User: The target is a kinase from the Terrabacteria group, possibly just one domain of it, and the binder is a 91-residue minibinder.

Target sequence: MAQVAIVVNGMPGSGKSTVGAALAEVLGCPFLSKDRIKEPLADVVGPMIGSRELGGIAMDTMWSMAQAVENGVVLDAVWLPSRDRDRLEAGLASAGAPRAVEVFCQVDRVTAADRLRDRYEPGTLPVRHEVHGDLAEILAFWDEHGDAAAPIGLPGVPVVRVDTGRPYDVGALVQEIADHFV

Starting design: MTAKEYEKILEKLLEEAKEEKRKAKPGSEKYNFFDKLEYVTKAYLEMVREAKEKEEKTSSPKAKAAYQYIAKALVDPFFRITGPAIKKVKQ

In silico complex, binder last:
């Protein structure tokens, strides 16, 4: 069981995977990403398994891996306060980590949309083209949920905010997270 | 089972996907399926290889077991999800 779970939350295009990967590298712990599990599968099995079901499988897989980790783990996904509070709470309970921090990655909608388009268009890195269906779905998700995006803010789980629309220092972020663990 | 053994399982599927793609007519449904399967298998290989590399670098038995489990947790649902799709396309 991990002793510390760092859950990196944010809307698509908010830079959560970049922040999460950087945190995990500095901390020397595994980085587990729901979208790294889900996205490659979507194109090959999309006719047979819907996006919601595949997302559920990916989330379950991510939490299953977190249960095996001993020291620290960094996880990234999207959790919405009105929809996903119970799911985050259950995931953290299943991982059994006595301490957790929520890192909430913030960015304005326009910047997030630009990042997403650059990610999914031909000639931009690290894009595999032919995922425009996923891009359209992600942009619709922003249209529906973006104004309500906020940290879950579970009791006993400190929230650290990161504005990824501006320069940020990963070392300072790590120190801020560490300050919550006396 | 080690992360290297899970890597070998995915490498075998990758070679099968490449062969099926080569046999199929470019632009066909079968070609497009195995092209996508090649891509997804490479993406999963990357994750399993990360786990393998970390397993090999640590001397901690508990850390080794964690990375072995991470590789398993990636590969088992990968085959559960892709297996039926592969069977359907090959029919």
């Amino acid at each position: 069981m991990a002793q510390v779970a760092i859950v990196v939350n944010g809307m698509p295009g908010s830079g959560k995977s970049t922040v999460g990967a950087a945190l995990a590298e500095v901390l020397g712990c595994p980085f587990l990403s729901k979208d790294r599990i889900k996205e490659p599968l979507a194109d090959v099995v999309g006719p047979m398994i819907g996006s919601r079901e595949l997302g559920g499988i990916a989330m379950d897989t991510m939490w299953s891996m977190a249960q095996a980790v001993e020291n620290g783990v960094v996880l990234d996904a999207v959790w919405l306060p009105s929809r996903d509070r119970d799911r985050l709470e259950a995931g953290l309970a299943s991982a059994g980590a006595p301490r957790a921090v929520e890192v909430f990655c913030q960015v304005d909608r326009v910047t997030a949309a630009d990042r997403l388009r650059d990610r999914y268009e031909p000639g931009t890195l690290p894009v595999r083209h032919e995922v425009h269906g996923d891009l359209a779905e992600i942009l619709a998700f922003w249209d529906e949920h973006g104004d309500a995006a906020a940290p879950i803010g579970l009791p006993g789980v400190p929230v650290v905010r990161v504005d990824t629309g501006r320069p940020y220092d990963v070392g300072a972020l790590v120190q801020e997270i560490a300050d919550h663990f006396v | 089972m080690t992360a290297k053994e899970y890597e070998k399982i995915l490498e075998k599927l990758l070679e099968e996907a490449k062969e099926e793609k080569r046999k199929a007519k470019p632009g066909s449904e079968k070609y497009n399926f195995f092209d996508k399967l090649e891509y997804v298998t490479k993406a999963y290989l990357e994750m399993v290889r990360e786990a393998k590399e970390k397993e090999e670098k640590t001397s901690s038995p508990k850390a080794k077991a964690a990375y072995q489990y991470i590789a398993k947790a990636l590969v088992d649902p990968f085959f559960r999800i892709t297996g039926p799709a592969i069977k359907k396309v090959k029919q």

How does the binder sit?

Model: All the structures and binding effects here are computed predictions, with no laboratory measurement behind them. Two binder helices meet the target. On helix 2, Phe33, Lys36, Tyr39, Val40, Ala43 and Tyr44 cover a helical stretch of the target that includes Ile37, Pro40, Leu41 and Val44. Binder Met47 and Glu50 meet target Arg36. On helix 3, Tyr69, Ile70, Ala73 and Leu74 gather around target Met65, while binder Phe78 and Ile81 reach target Leu41. This is the initial working design.

User: After p.Lys36Met and p.Ile70Lys, how well does this binder bind?

Model: Probably far less well. Binder Lys36 normally rests against target Asp43 and Val44, and binder Ile70 against target Pro30 and Met65. The mutant cannot be placed reliably. A charge in that second, nonpolar patch may be costly, but the two mutations are not separated.

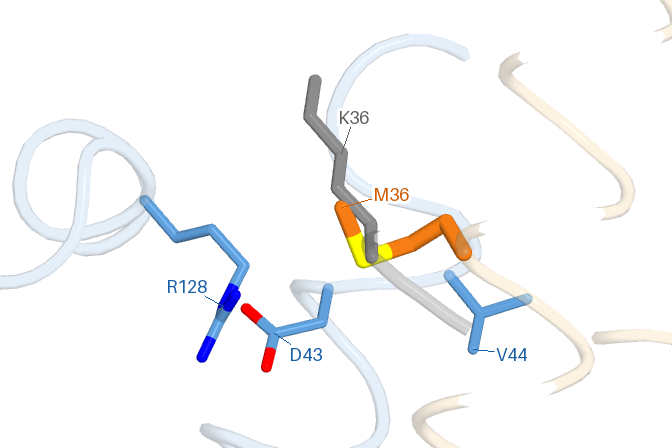
Binder p.Lys36Met near target Asp43, Val44 and Arg128, with the old side chain gray, the new one orange and target residues blue. Only one of the repeated predictions is pictured each time, with dashes for its possible hydrogen bonds; the text follows the consensus of the predictions, so the two can differ.

User: Does p.Thr82Trp improve on the working design?

Model: No, predicted binding declines sharply. Thr82, on binder helix 3, only grazes target Leu41, Val44 and Val45, and with tryptophan no dependable arrangement emerges. There may be too little room for the large ring, even among hydrophobic neighbors.

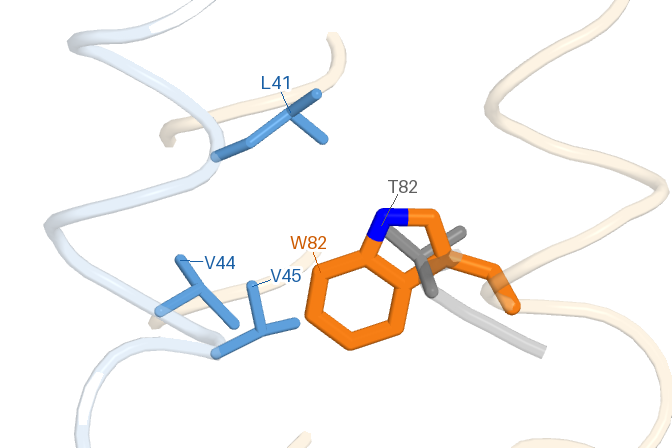
Binder p.Thr82Trp beside target Leu41, Val44 and Val45.

User: Is p.Tyr69Phe with p.Leu74Phe expected to enhance or reduce affinity?

Model: It is expected to reduce it greatly. Both binder residues contact target Met65, and the tyrosine also touches target Ala68 and hydrogen-bonds to Ser64. The mutant's placement is uncertain. Losing the hydroxyl at 69, adding bulk at 74, or both could be responsible.

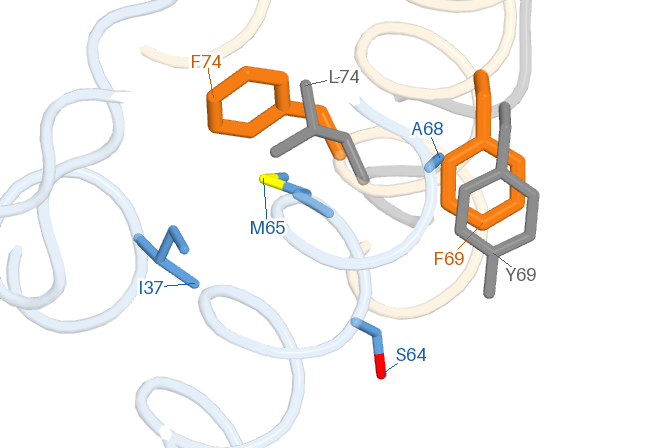
Binder p.Tyr69Phe and p.Leu74Phe with target Ile37, Ser64, Met65 and Ala68.

User: How well does it bind after p.Glu50Lys?

Model: Probably much less well. Binder Glu50 forms a salt bridge with target Arg36, and the lysine mutant has no trustworthy fit. Reversing the charge likely turns an attraction into a repulsion.

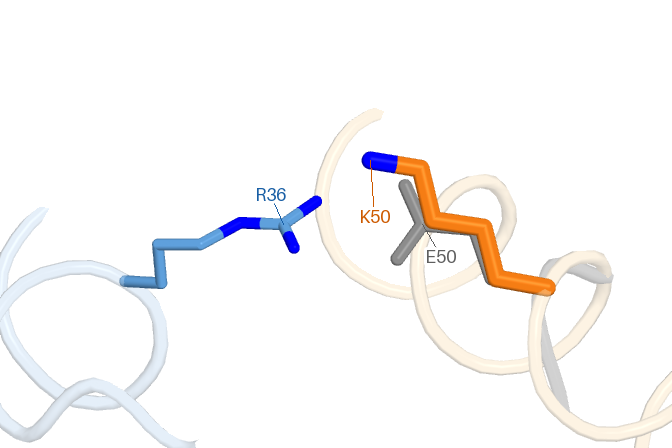
Binder p.Glu50Lys laid onto the working design's pose, beside target Arg36.

User: Does the p.Ala66Ile mutant bind better?

Model: No, modelled binding declines. Ala66, on binder helix 3, lightly brushes target Ala68 and Val69, whereas isoleucine presses against target Val69 and Glu70. The closer contact does not explain the loss.

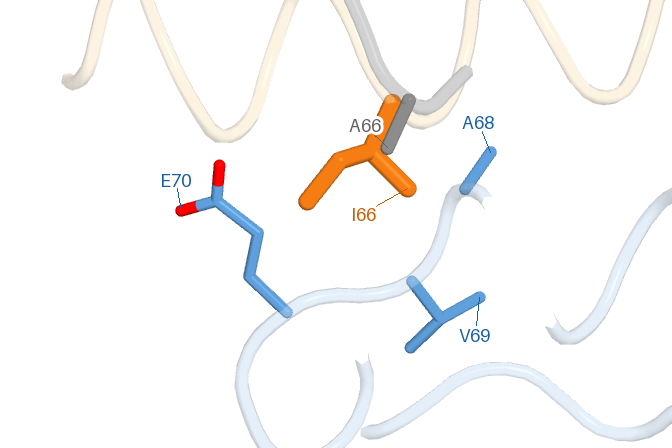
Binder p.Ala66Ile with target Ala68, Val69 and Glu70.

User: Should p.Tyr39Glu with p.Thr82Gly raise or lower affinity?

Model: It is expected to lower it steeply. Binder Tyr39 gives up the ring that lies on target Pro40, binder Thr82 loses its side chain, and the complex becomes uncertain. Glycine may loosen helix 3, or glutamate may suit its surroundings poorly.

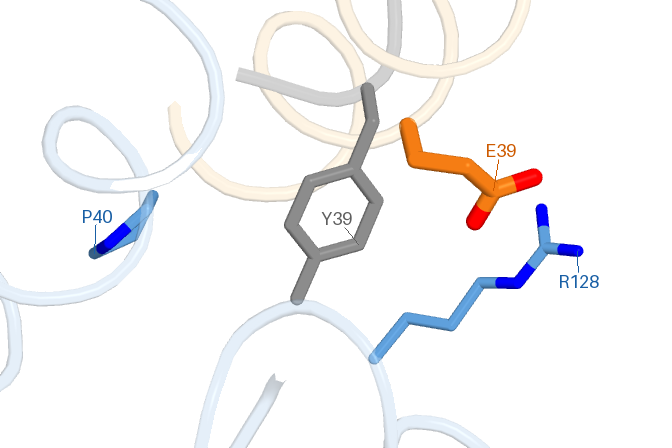
Binder p.Tyr39Glu near target Pro40 and Arg128.

User: How does the binder fare after p.Ala66Lys?

Model: It probably binds far less well. Lysine contacts target Ala68 and makes a salt bridge with target Glu70, which alanine cannot. However, the binder shifts, and its Lys36, Tyr39 and Tyr44 lose their packing against target Asp43, Pro40 and Ile37, respectively. The new charge pair seems to come at the expense of helix 2.

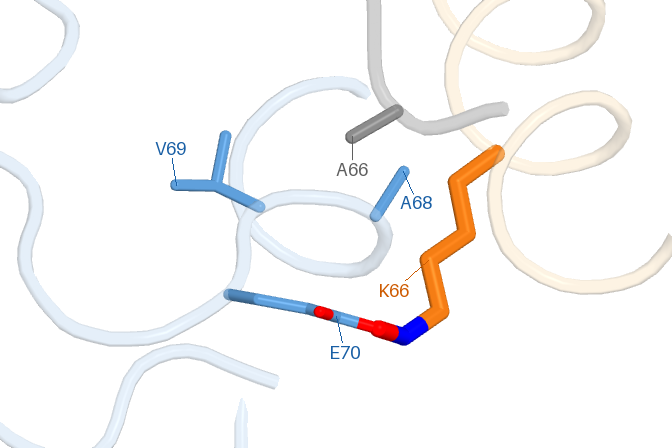
Binder p.Ala66Lys with target Ala68, Val69 and Glu70.

User: Do p.Ala43Phe and p.Met47Tyr improve binding?

Model: No, a large decline is predicted. Binder Ala43 sits against target Pro40, and binder Met47 lies along target Arg36. With two aromatic rings there, no reliable fit appears. Crowding is plausible, though neither mutation can be blamed individually.

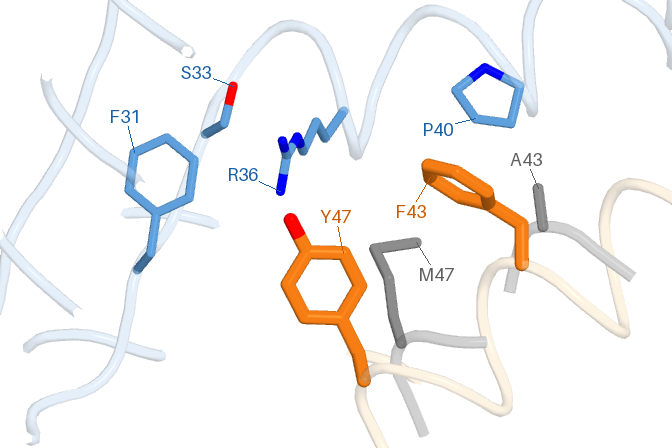
Binder p.Ala43Phe and p.Met47Tyr with target Phe31, Ser33, Arg36 and Pro40.

User: Is p.Tyr44Lys with p.Ala85Gly likely to enhance or reduce affinity?

Model: A severe reduction is expected. Binder Tyr44 hydrogen-bonds to the backbone of target Ile37 and nestles against Ile37 and Leu41, while binder Ala85 touches target Met48. The mutant's position is unresolved. Lysine is probably a poor substitute for the ring, and glycine may weaken the helix.

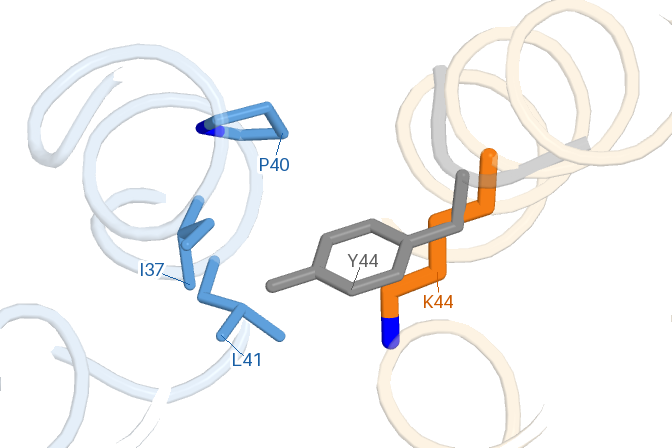
Binder p.Tyr44Lys laid onto the working design's pose, with target Ile37, Pro40 and Leu41.

User: After p.Glu46Asp and p.Pro84Asp, how well does it bind?

Model: Probably about as well as before. Binder Glu46 and Pro84 only skim target Arg36 and Met48, respectively, and neither aspartate holds a consistent contact. Binder Lys36 and Tyr39 also slip off target Asp43 and Pro40, apparently at little net cost. The mutations are not kept.

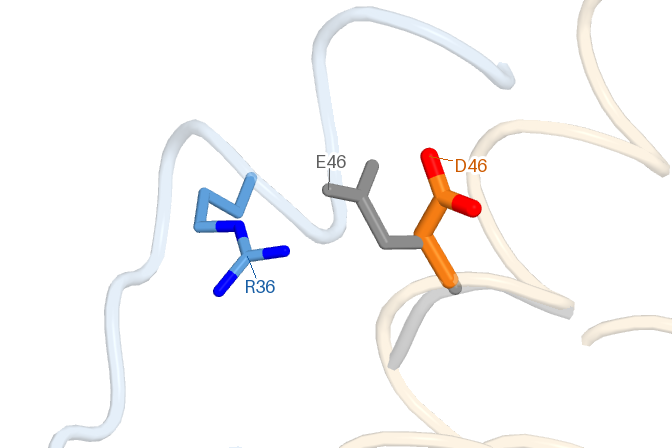
Binder p.Glu46Asp near target Arg36.

User: Does p.Glu46Asp paired with p.Phe78Asp improve on the working design?

Model: No, computed binding falls sharply. Binder Phe78 normally leans on target Leu41, and this mutant has no dependable placement. Since p.Glu46Asp is tolerated in the previous pair, the likelier cause is trading a hydrophobic ring for a charge, although that mutation is not tried alone.

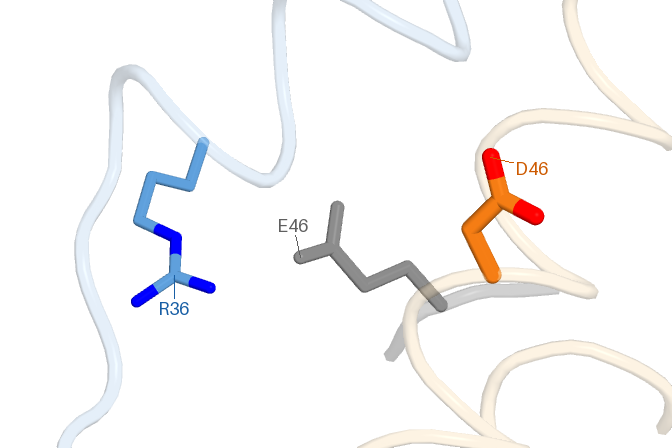
This mutant's p.Glu46Asp beside target Arg36.

User: Is p.Ala66Glu expected to enhance or reduce affinity?

Model: It is expected to do neither, and alanine stays. Glutamate contacts target Ala68, Val69 and Glu70 and hydrogen-bonds to the Glu70 backbone, while binder Lys62 gains a salt bridge to that same residue. Repulsion between the two nearby glutamates may cancel these gains.

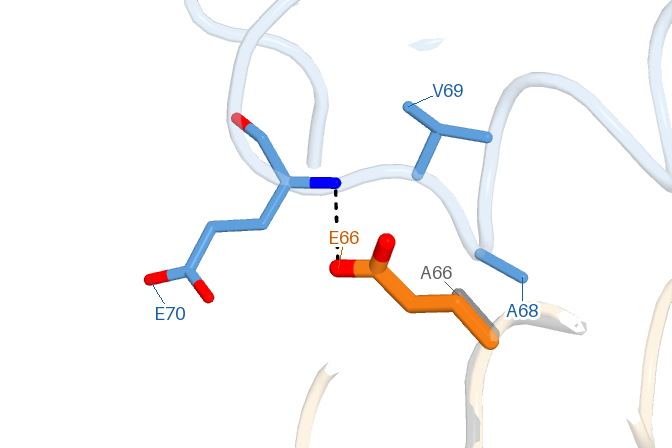
Binder p.Ala66Glu with target Ala68, Val69 and Glu70.

User: How well does it bind with p.Ile70Glu and p.Arg80Lys?

Model: Probably less well. Binder residue 70 leaves target Pro30 and Met65 for Phe31, hydrogen-bonding to its backbone, and binder residue 80 swaps a faint contact with target Ile57 for one with Thr61. The whole binder moves, gaining contacts with target Cys29, Met48 and Pro126 but losing some with Pro40 and Asp43. The new arrangement may not make up for the lost nonpolar packing.

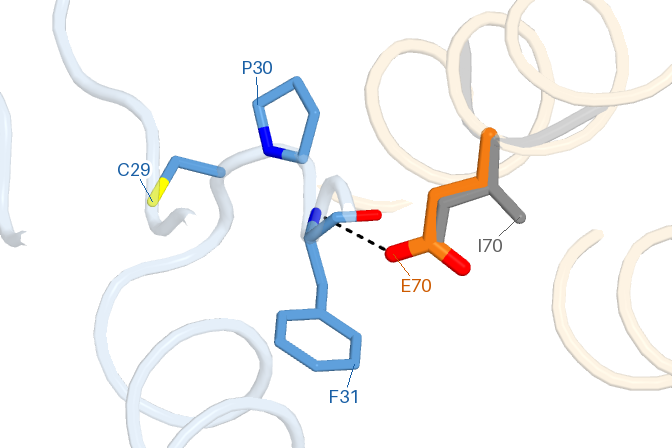
Binder p.Ile70Glu with target Cys29, Pro30 and Phe31, the old binder laid onto the new pose.

User: Does the mutant with p.Glu50Tyr and p.Tyr67Leu bind better?

Model: No, predicted binding is much poorer. It removes both the charge that pairs with target Arg36 and the ring that covers target Pro30, leaving no credible arrangement. The result is consistent with a need for binder Glu50, but either mutation could contribute.

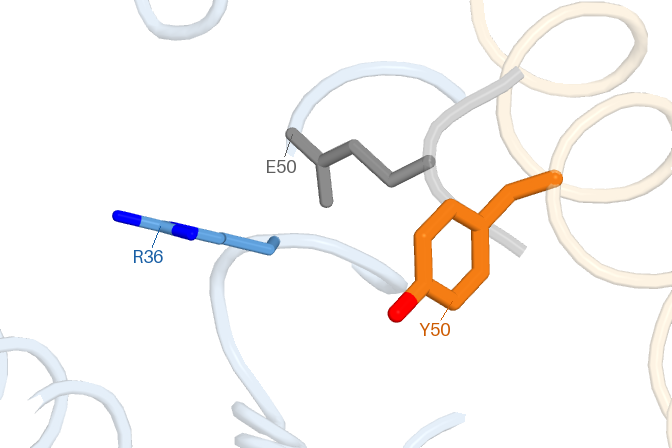
Binder p.Glu50Tyr beside target Arg36.

User: Should p.Lys54Leu raise or lower affinity?

Model: It is expected to raise it greatly. Lys54, on binder helix 2, hardly reaches target Cys29, whereas leucine settles against both Cys29 and Pro30. Binder Met47 also picks up target Ile37. A branched hydrophobic side chain probably suits this nonpolar loop better than a charged one. This mutant becomes the working design.

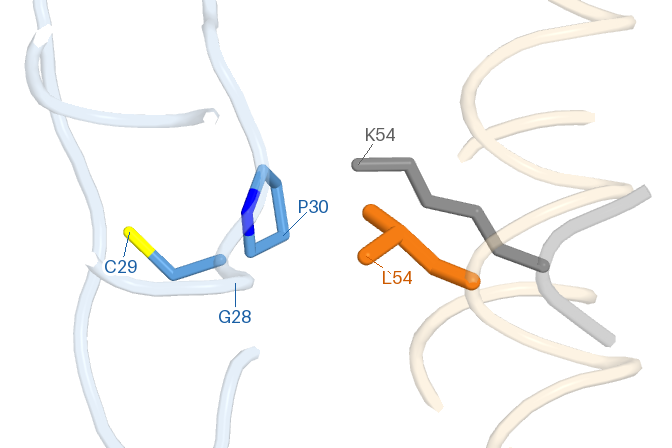
Binder p.Lys54Leu with target Gly28, Cys29 and Pro30.

User: With p.Ile70Leu added to that design, how well does it bind?

Model: Probably less well. Leucine keeps the contacts with target Pro30 and Met65 and adds Val69, but binder Leu54 loses target Cys29 and binder Tyr69 loses target Met65. Leucine and isoleucine are the same size, so the branching may affect how neighboring residues fit.

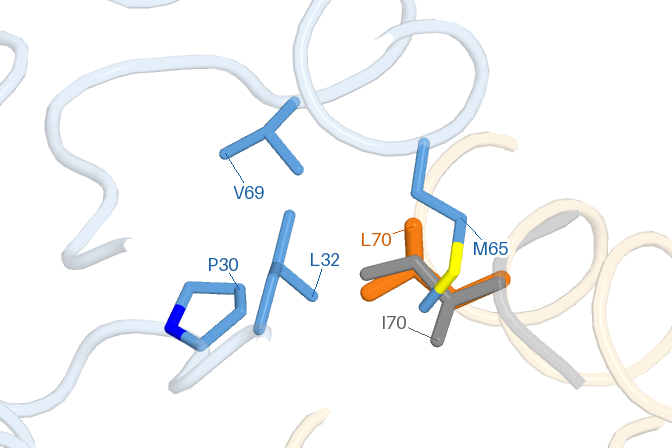
Binder p.Ile70Leu with target Pro30, Leu32, Met65 and Val69.

User: Do p.Ala43Leu and p.Tyr44Ile improve on the working design?

Model: No, modelled binding drops steeply, and the mutant cannot be positioned with confidence. Leucine may be too large against target Pro40, and isoleucine's side chain cannot make tyrosine's hydrogen bond to the target Ile37 backbone. Hydrophobicity alone seems insufficient for this pair.

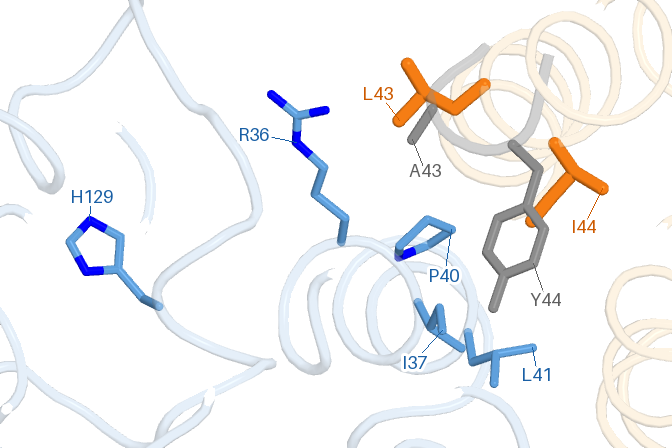
Binder p.Ala43Leu and p.Tyr44Ile with target Arg36, Ile37, Pro40 and Leu41.

User: Is p.Asp35Pro with p.Tyr39Asn expected to enhance or reduce affinity?

Model: It is expected to enhance it, and both mutations join the working design. Position 35, on binder helix 2, has no stable target contact before or after. Binder residue 39 exchanges its packing against target Pro40 for a light touch on Leu125, and binder Ala85 loses target Met48. These contacts do not explain the gain, and neither mutation can take sole credit.

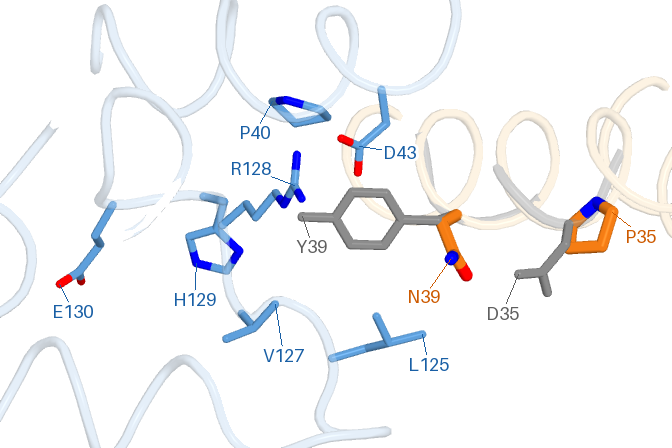
Binder p.Asp35Pro and p.Tyr39Asn with target residues including Pro40, Asp43, Leu125 and Arg128.

User: Which design is best overall?

Model: The one carrying p.Asp35Pro, p.Tyr39Asn and p.Lys54Leu. It is predicted to bind far better than the start, with a confidently modelled interface.

Final design: MTAKEYEKILEKLLEEAKEEKRKAKPGSEKYNFFPKLENVTKAYLEMVREAKELEEKTSSPKAKAAYQYIAKALVDPFFRITGPAIKKVKQ

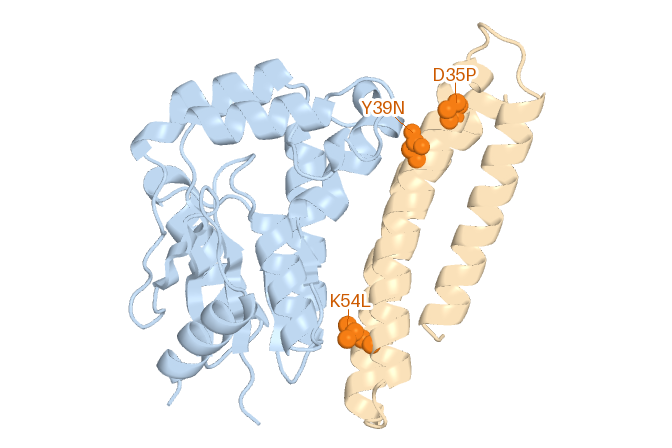
The final complex, with the target pale blue, the binder pale orange and side chains that differ from the start as orange spheres.

User: What does this target want from a binder?

Model: The predictions favor a closely fitted hydrophobic face with a few specific polar contacts. On binder helix 2, the clearest evidence supports Leu54 against target Cys29 and Pro30, and acidic Glu50 opposite target Arg36, which binder Glu46 also pairs with in the final design. Paired mutations suggest keeping binder Ala43 small and Tyr44 able to both pack and hydrogen-bond. Binder Pro35 and Asn39 are favored together.

On binder helix 3, isoleucine is preferred at 70, covering target Met65 alongside binder Tyr69, Ala73 and Leu74. Nonpolar binder Val40 and Ile81 cover target Leu41, and binder Phe78 is probably worth retaining. Binder position 66 accepts alanine or glutamate better than isoleucine or lysine.

The predictions argue against a positive charge facing target Arg36 and tryptophan at binder position 82. Less directly, they disfavor bulk at binder position 43 and charges at 44, 70 and 78. An added contact is not reliably favored, especially when it costs packing elsewhere.